Nanobody design review: dihydrofolate reductase

A histidine beside a tryptophan marks this site on dihydrofolate reductase, a surface made mostly of loops.

Target sequence: MTWVGLIWAEAHGGVIGAEGGMPWHVPEDMAHFKEVTLGAPVVMGRKTWDSLPERFRPLAGRDNIVVTRQQDWSEEGARRAATVAEAVRGLDRAWIIGGAEIFRQVIGDADHLEVTELDLDVAGDAYAPDKTGWRLVDEGEWHTSRTGVRYRFLGYER

Starting nanobody (VHH): QVQLQESGGGLVQPGGSLRLSCAASGFTPGFLVYSWVRQAPGEGREWVSSIDLLAGATYYADSVKGRFTIARDNVKNTLYLLMDSLKSDDTAVYYCARIRSSLAGSEYSWGQGTQVTVSS

Structure prediction before any mutation:
């Protein structure tokens, strides 16, 4: 049985991405992401893998698993899986790091949501999954990034 | 990769004004944040102001709030920094940057910088 966490940052309205990237720059959230996921397998869709600049692929200190239907997909530093279930089989824990479609598929079976809330209005084309039924169990204080964006870290369980 | 070229720097007296420009060329998907960053002699780089390209939301360091205005002309693909009420502490090389943020880190495209000197 695998413990499964989901981790993402979202702006108002649940926006998590735009045009293949993140429409904000919050270095503190990048540090948080590393701190939370370091030493654990990370599971992502192919679009999320492609969104990482090449110098960050694979994510260091973590087993990188990419979920894709492309049978011949292969990239140095990553393992391919056809489904999230295959990706997490045999693992003690895993972090699902995106994208939006993968989050929607797995949130019903997840154990924890690690959510960075950004006080930002921005248009996007990728959205966080519905959190109905999840209970806020860890509510961080608001901080201001050195780039001006306000943020806080939230933990959810059910 | 985006090519960035700053202009508009110069020598100005305290209380004066300047408008910096940053012309961008090239196509770079995912570079959705523009920033102005400055570096005074012997100092590290200091973030000054940012604008999110899609929302147009603007952010300012406390040291410049109320005096500087960041703006973007999407048609000309040009970023501006309007600097009013300049002080000697504003003396620096000013850089524009475009930023591609990801879960793990950021990729920056930097200009070459333009010198602003505030001196009587």
């Amino acid at each position: 049985m695998t413990w499964v966490g989901l981790i993402w940052a979202e702006a108002h309205g649940g926006v998590i991405g735009a045009e293949g990237g993140m429409p904000w720059h919050v270095p503190e959230d990048m540090a948080h992401f590393k701190e939370v996921t370091l030493g654990a397998p990370v599971v992502m869709g192919r679009k999320t893998w492609d969104s990482l600049p090449e110098r960050f692929r694979p994510l260091a200190g973590r087993d990188n698993i990419v979920v894709t239907r492309q049978q011949d997909w292969s990239e140095e530093g990553a393992r391919r899986a056809a489904t999230v279930a295959e990706a997490v089989r045999g693992l003690d824990r895993a972090w699902i790091i995106g994208g939006a479609e993968i989050f929607r598929q797995v949130i019903g079976d997840a154990d924890h949501l690690e959510v960075t809330e950004l006080d930002l209005d921005v248009a996007g084309d990728a959205y966080a999954p519905d959190k109905t039924g999840w209970r806020l169990v860890d509510e961080g204080e608001w901080h201001t990034s050195r780039t001006g964006v306000r943020y806080r870290f939230l933990g959810y369980e059910r | 990769q985006v090519q960035l070229q700053e202009s508009g720097g110069g020598l100005v007296q305290p209380g004066g004004s300047l408008r910096l420009s940053c012309a961008a060329s090239g196509f770079t998907p995912g570079f959705l944040v523009y920033s102005w960053v400055r570096q005074a002699p012997g100092e590290g780089r200091e973030w000054v102001s940012s604008i999110d390209l899609l929302a147009g939301a603007t952010y300012y360091a406390d040291s410049v709030k109320g005096r500087f205005t960041i703006a973007r002309d999407n048609v000309k693909n040009t970023l501006y920094l309007l600097m009013d009420s300049l002080k000697s502490d504003d003396t620096a090389v000013y850089y524009c940057a475009r930023i591609r943020s990801s879960l793990a880190g950021s990729e920056y495209s930097w200009g070459q910088g333009t010198q602003v000197t505030v001196s009587s």

Numbering runs sequentially along each chain rather than by an antibody scheme. Every structure and binding outcome here is computed, and none is measured.

That histidine, target His25, initially hydrogen-bonds to Ser101, Ser106 and Tyr108 in the binder's CDR3, while CDR1 and CDR2 lie against nearby loop residues. All swaps are in the binder. Each variant is built on and compared with the reference, meaning the best design so far.

1. Leu32→Thr, Leu54→Ile and Ser106→Asp. Leu32 rests on target Ala18 and Pro23, Leu54 only grazes the surface, and Ser106 hydrogen-bonds to target His25 and, through its backbone, Arg55. Swap these in and the nanobody ends up a far weaker predicted binder, with no reliable pose. A smaller, polar residue at 32 may give up useful packing, but the three effects cannot be separated. The start remains the reference.

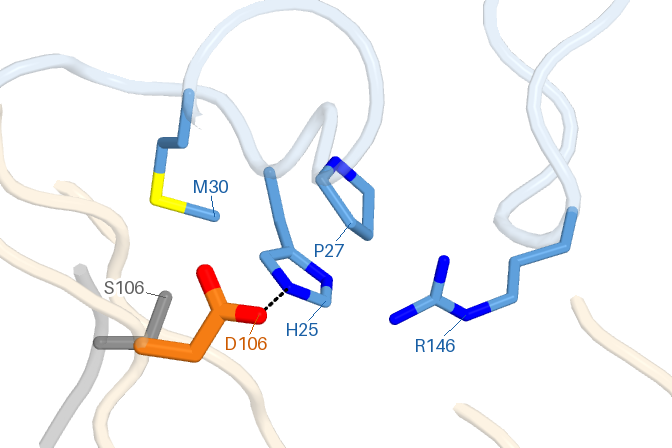
Ser106→Asp, with the old side chain gray, the new one orange, and target His25, Pro27, Met30 and Arg146 blue. Throughout, dashed lines are the polar contacts of just the one model drawn; the text counts only contacts that most of the models share.

2. Val33→Trp, Leu54→Trp and Ser101→Tyr. Val33 lies against target Trp24 and His25, Ser101 hydrogen-bonds to His25 and the Trp24 backbone, and Leu54 makes little contact. If we introduce these swaps, the prediction is looser binding, so they are dropped. No dependable pose emerges, and three large rings may simply be too much bulk here.

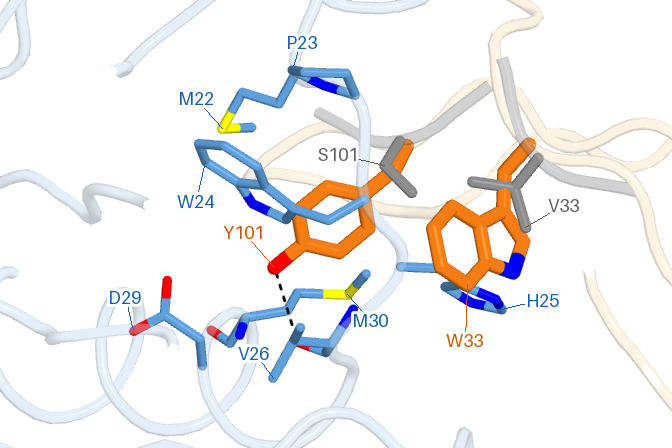
Ser101→Tyr and Val33→Trp beside target Met22, Pro23, Trp24 and His25.

3. Leu32→Val, Ala55→Lys and Leu103→Thr. Leu32 covers target Ala18 and Pro23, Ala55 meets target Val122, and Leu103 reaches target Phe33 and Ile97. The modelled result: a far worse binder, which is set aside. Its placement is uncertain, but each swap shrinks a nonpolar contact or brings polarity into one, which plausibly accounts for the loss.

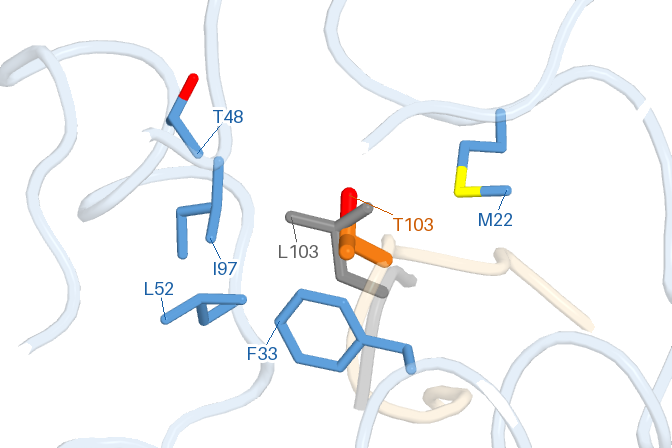
Leu103→Thr among target Met22, Phe33, Leu52 and Ile97.

4. Val33→Glu and Ser106→Trp. Both original residues touch target His25, with Val33 also on target Trp24 and the Ser106 backbone bonded to target Arg55. With these applied, predicted binding is greatly reduced, and the reference stands. There is no trustworthy structure to inspect, though a charge against the tryptophan or crowding at the histidine could be responsible.

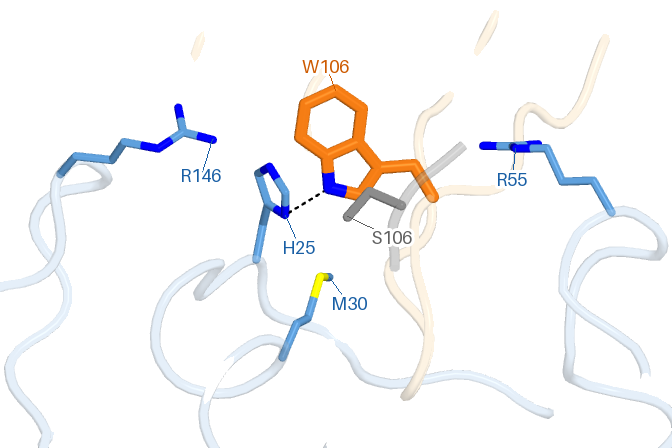
Ser106→Trp near target His25, Met30, Arg55 and Arg146.

5. Phe31→Tyr, Val33→Ile and Ser102→Thr. Phe31 in CDR1 has no lasting contact, Val33 sits on target Trp24 and His25, and Ser102 touches target Leu52. These swaps leave the modelled hold on the target tighter, and the variant becomes the reference. Tyr31 stays free, Ile33 keeps target Trp24, and Thr102 shifts to target Pro53. New backbone hydrogen bonds join binder Gly30 to target Glu19 and binder Ser101 to target Met22. Small additions may seat the loops better, although no single swap can be credited.

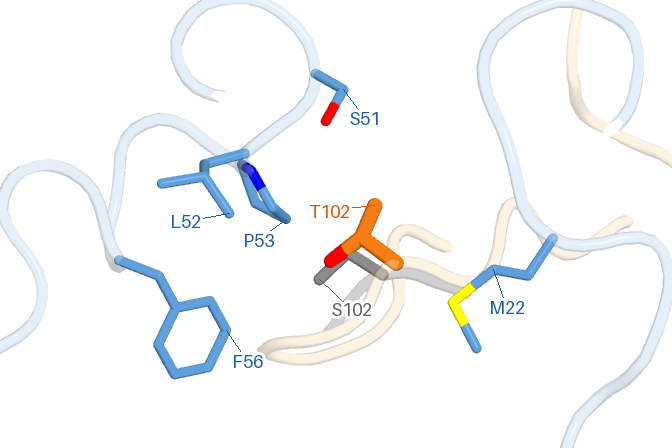
Ser102→Thr beside target Ser51, Leu52 and Pro53.

6. Asp52→Leu and Ser106→Asp. Asp52 in CDR2 only brushes target Pro23 and Leu120, while Ser106 bonds to target His25 and Arg55. Computed against the reference, the outcome is strongly positive for binding, and both swaps carry forward. Binder Leu52 settles against target Trp24 and Leu120. Asp106 keeps the serine's hydrogen bonds and adds packing against target His25 and Met30, while binder Ile99 and Tyr108 lose their His25 contacts. Replacing a charge with a hydrocarbon beside nonpolar residues probably helps. Asp106 also appears in variant 1, so that loss more likely reflects its companions or context.

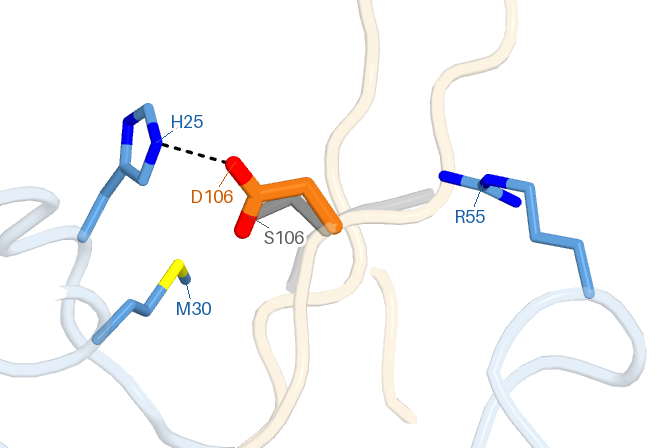
Ser106→Asp with target His25, Met30 and Arg55.

7. Leu32→Ile, Arg100→Asn and Glu107→Tyr. Leu32 still lies on target Ala18 and Pro23. In CDR3, Arg100 hydrogen-bonds to the backbone of target Gly20 and Ser51, and Glu107 leans on target Pro53. Swap these in and the design ends up a much weaker binder in prediction, so it is not kept. The pose is unresolved, but asparagine is probably too short to span the arginine's partners, and the other swaps may add to the cost.

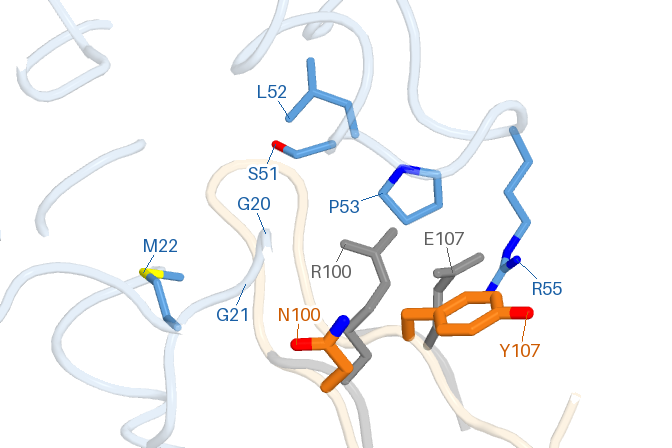
Arg100→Asn and Glu107→Tyr near target Gly20, Ser51, Pro53 and Arg55.

8. Ser101→Thr and Asp106→Ser. Ser101 bonds to the backbone of target Met22 and Trp24, and Asp106 engages target His25, Met30 and Arg55. If we introduce both, we see roughly steady predicted binding, and the reference is unchanged. Thr101 retains the backbone bonds and packs against target Met22, His25 and Met30. Ser106 keeps only the Arg55 bond, while binder Tyr108 regains His25. Gains and losses around the histidine may cancel.

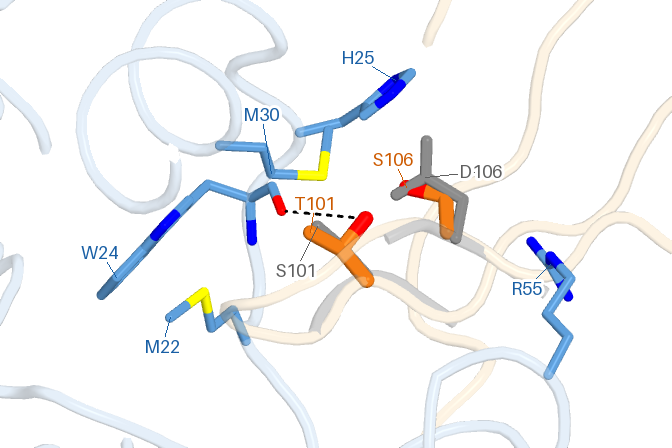
Ser101→Thr and Asp106→Ser with target Met22, Trp24, His25, Met30 and Arg55.

9. Tyr59→Trp and Thr102→Leu. Tyr59 in CDR2 lies along target Thr147, Gly148 and Val149, and Thr102 touches target Pro53. The computed verdict: a far worse binder, and neither swap is retained. Leu102 still meets Pro53, but Trp59 moves toward target Leu120, keeping only Val149 of its former partners. Binder Leu52 loses target Trp24, and hydrogen bonds to the backbone of target Glu19 and Gly20 disappear. The larger ring may disturb the seating, though Leu102 could share the blame.

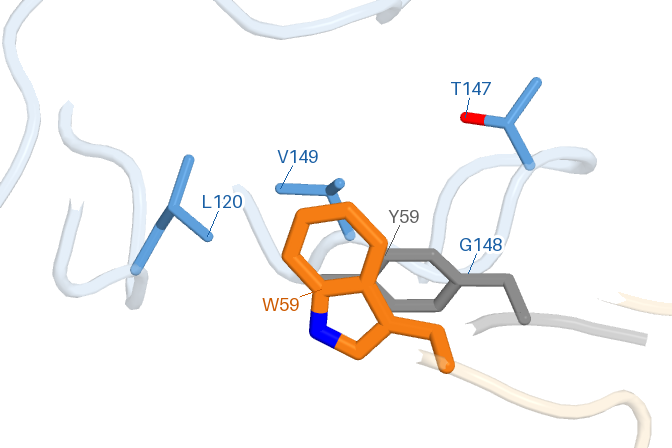
Tyr59→Trp beside target Leu120, Thr147, Gly148 and Val149.

10. Ala55→Ile and Arg100→Glu. Ala55 abuts target Val122, and Arg100 bonds to the backbone of target Gly20 and Ser51. With these applied, binding is expected to fall sharply, and the reference stays. No reliable pose is available. Glutamate cannot donate hydrogen bonds to backbone carbonyls as arginine does, which is one likely cost, and isoleucine may also crowd the valine.

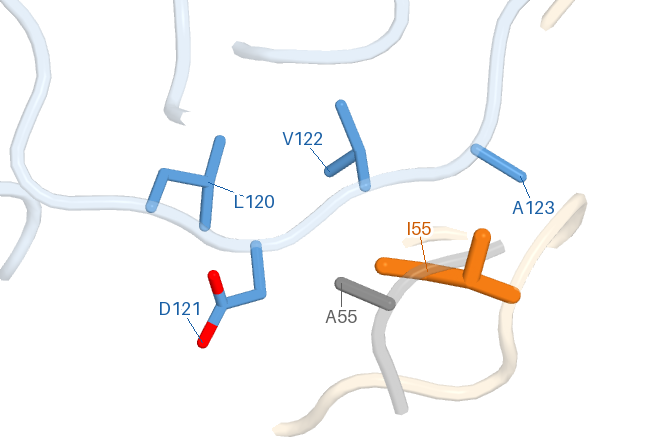
Ala55→Ile near target Leu120, Asp121, Val122 and Ala123.

11. Thr102→Met and Leu103→Val. Thr102 contacts target Pro53, and Leu103 contacts target Phe33 and Leu52. The pair leaves the predicted hold about as it was and is not adopted. Met102 adds target Ser51, while Val103 keeps Phe33 but no longer reaches Leu52. Valine is close in shape to the threonine of variant 3, hinting that nonpolar character matters more than length at 103, though the accompanying swaps differ.

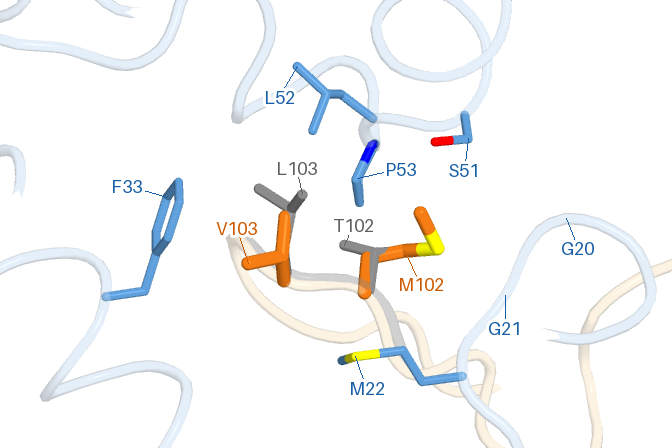
Thr102→Met and Leu103→Val with target Phe33, Ser51, Leu52 and Pro53.

12. Leu32→Pro and Asp106→Ser. Leu32 rests on target Ala18 and Pro23, and Asp106 meets target His25, Met30 and Arg55. Computed against the reference, the outcome is strongly negative for binding, and the variant is discarded. Ser106 preserves the hydrogen bonds, but Pro32 makes no lasting contact. Binder Gly30 loses its bonds to target Glu19, and binder Tyr31 moves onto Ala18 and Glu19. Since Ser106 is tolerated in variant 8, proline reshaping CDR1 is the likelier cause.

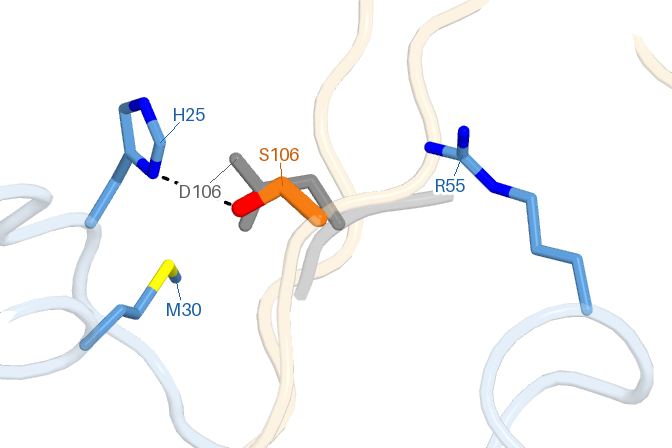
Asp106→Ser beside target His25, Met30 and Arg55.

13. Leu52→Tyr and Asp106→Ser. Binder Leu52 sits against target Trp24 and Leu120, and Asp106 against target His25, Met30 and Arg55. Swap these in and the nanobody is predicted to bind much like the reference, which stays in place. Tyr52 keeps the leucine's partners, adds target Val149 and hydrogen-bonds to the His25 backbone. Ser106 holds the hydrogen bonds but loses the packing. Position 52 appears to accept a ring, whose added contacts may offset any loss at 106.

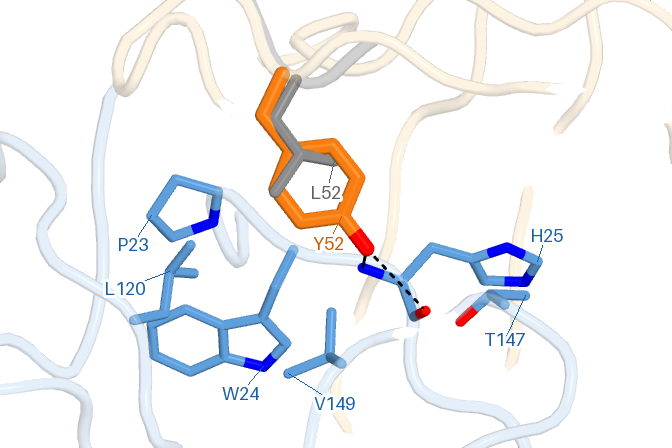
Leu52→Tyr among target Trp24, His25, Leu120 and Val149.

14. Tyr59→Gln and Ala104→Glu. Tyr59 covers target Thr147 through Val149, and Ala104 in CDR3 touches target Phe56. If we introduce these, modelled binding is far looser, so both are dropped. Gln59 retains only Gly148, and binder Leu52 again loses target Trp24. Glu104 forms a salt bridge with target Arg62 while lying against target Phe33, Lys34, Phe56 and Leu59. The bridge may not repay the cost of placing a charge in largely nonpolar surroundings and removing the ring at binder position 59.

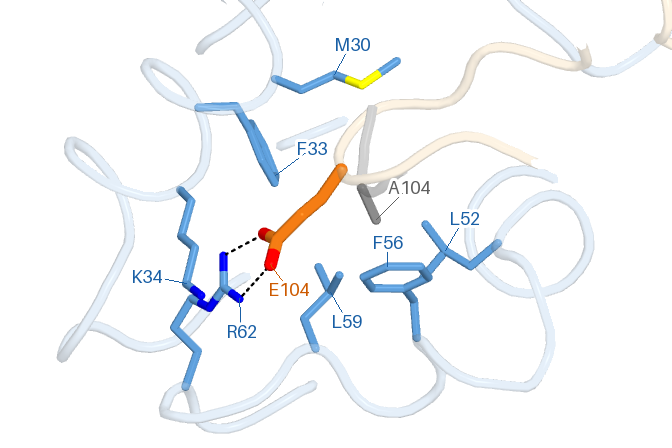
Ala104→Glu with target Phe33, Lys34, Phe56, Leu59 and Arg62.

15. Gly30→Ser and Gly56→Ser. The Gly30 backbone in CDR1 hydrogen-bonds to target Glu19, while Gly56 in CDR2 has no persistent contact. The prediction: a better binder, which becomes the reference. Neither serine touches the target steadily. Binder Tyr31 now lies on target Glu19 and Gly21, binder Leu32 leaves target Ala18 and Pro23, and binder Leu54 pairs backbones with target Ala123. Serine is less flexible than glycine and may favor different loop shapes, but the contacts alone do not explain the gain.

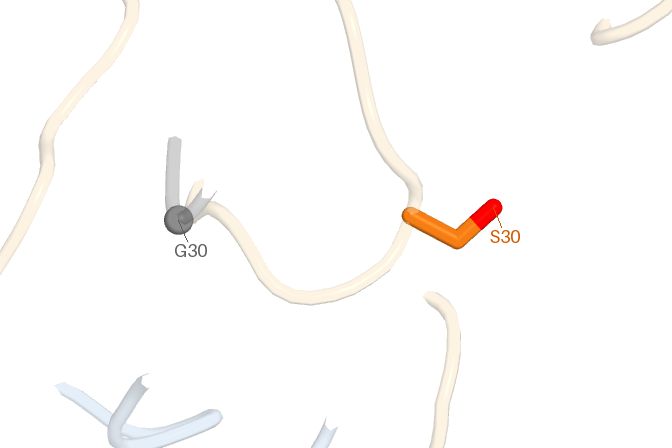
Gly30→Ser, with the old binder laid onto the new pose and no target residue close enough to draw.

Variant 15 is the best design overall, predicted to bind far better than the start and with a confidently modelled interface. It carries Gly30→Ser, Phe31→Tyr, Val33→Ile, Asp52→Leu, Gly56→Ser, Ser102→Thr and Ser106→Asp.

Final sequence: QVQLQESGGGLVQPGGSLRLSCAASGFTPSYLIYSWVRQAPGEGREWVSSILLLASATYYADSVKGRFTIARDNVKNTLYLLMDSLKSDDTAVYYCARIRSTLAGDEYSWGQGTQVTVSS

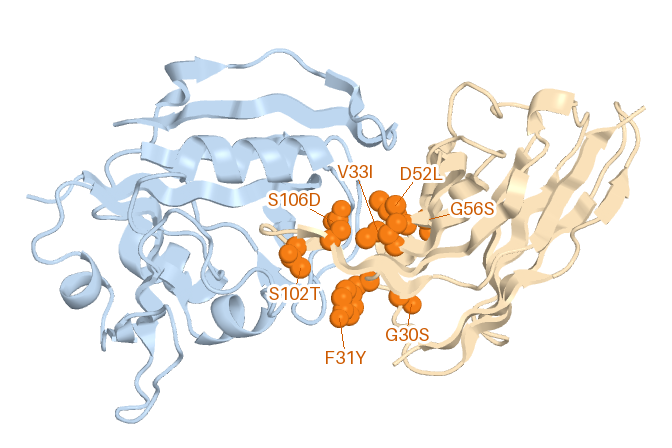
The whole final complex, with the target pale blue, the binder pale orange and side chains that differ from the start as orange spheres.

The predictions favor nonpolar cover for target Trp24 and compact polar partners for target His25. On the binder, that means isoleucine at 33, leucine or tyrosine at 52, serine or threonine at 101, and aspartate or serine at 106. Around this core they favor binder Arg100 reaching the target Ser51 backbone, leucine or valine at 103 against target Phe33, and binder Tyr59 along target Gly148 and Val149. Alanines at 55 and 104 suit target Val122 and Phe56, while threonine or methionine at 102 suits target Pro53. Serines at 30 and 56 are favored as a pair, with binder Tyr31 supplying contact to target Glu19.

The predictions disfavor variants that put large rings at binder positions 33, 101 or 106, add charges at 33, 55 or 104, or replace Tyr59 or Arg100. Every variant replacing binder Leu32 also fares far worse, although that residue loses its packing in the final model. Because all swaps come in combinations, these preferences for individual positions remain inferences.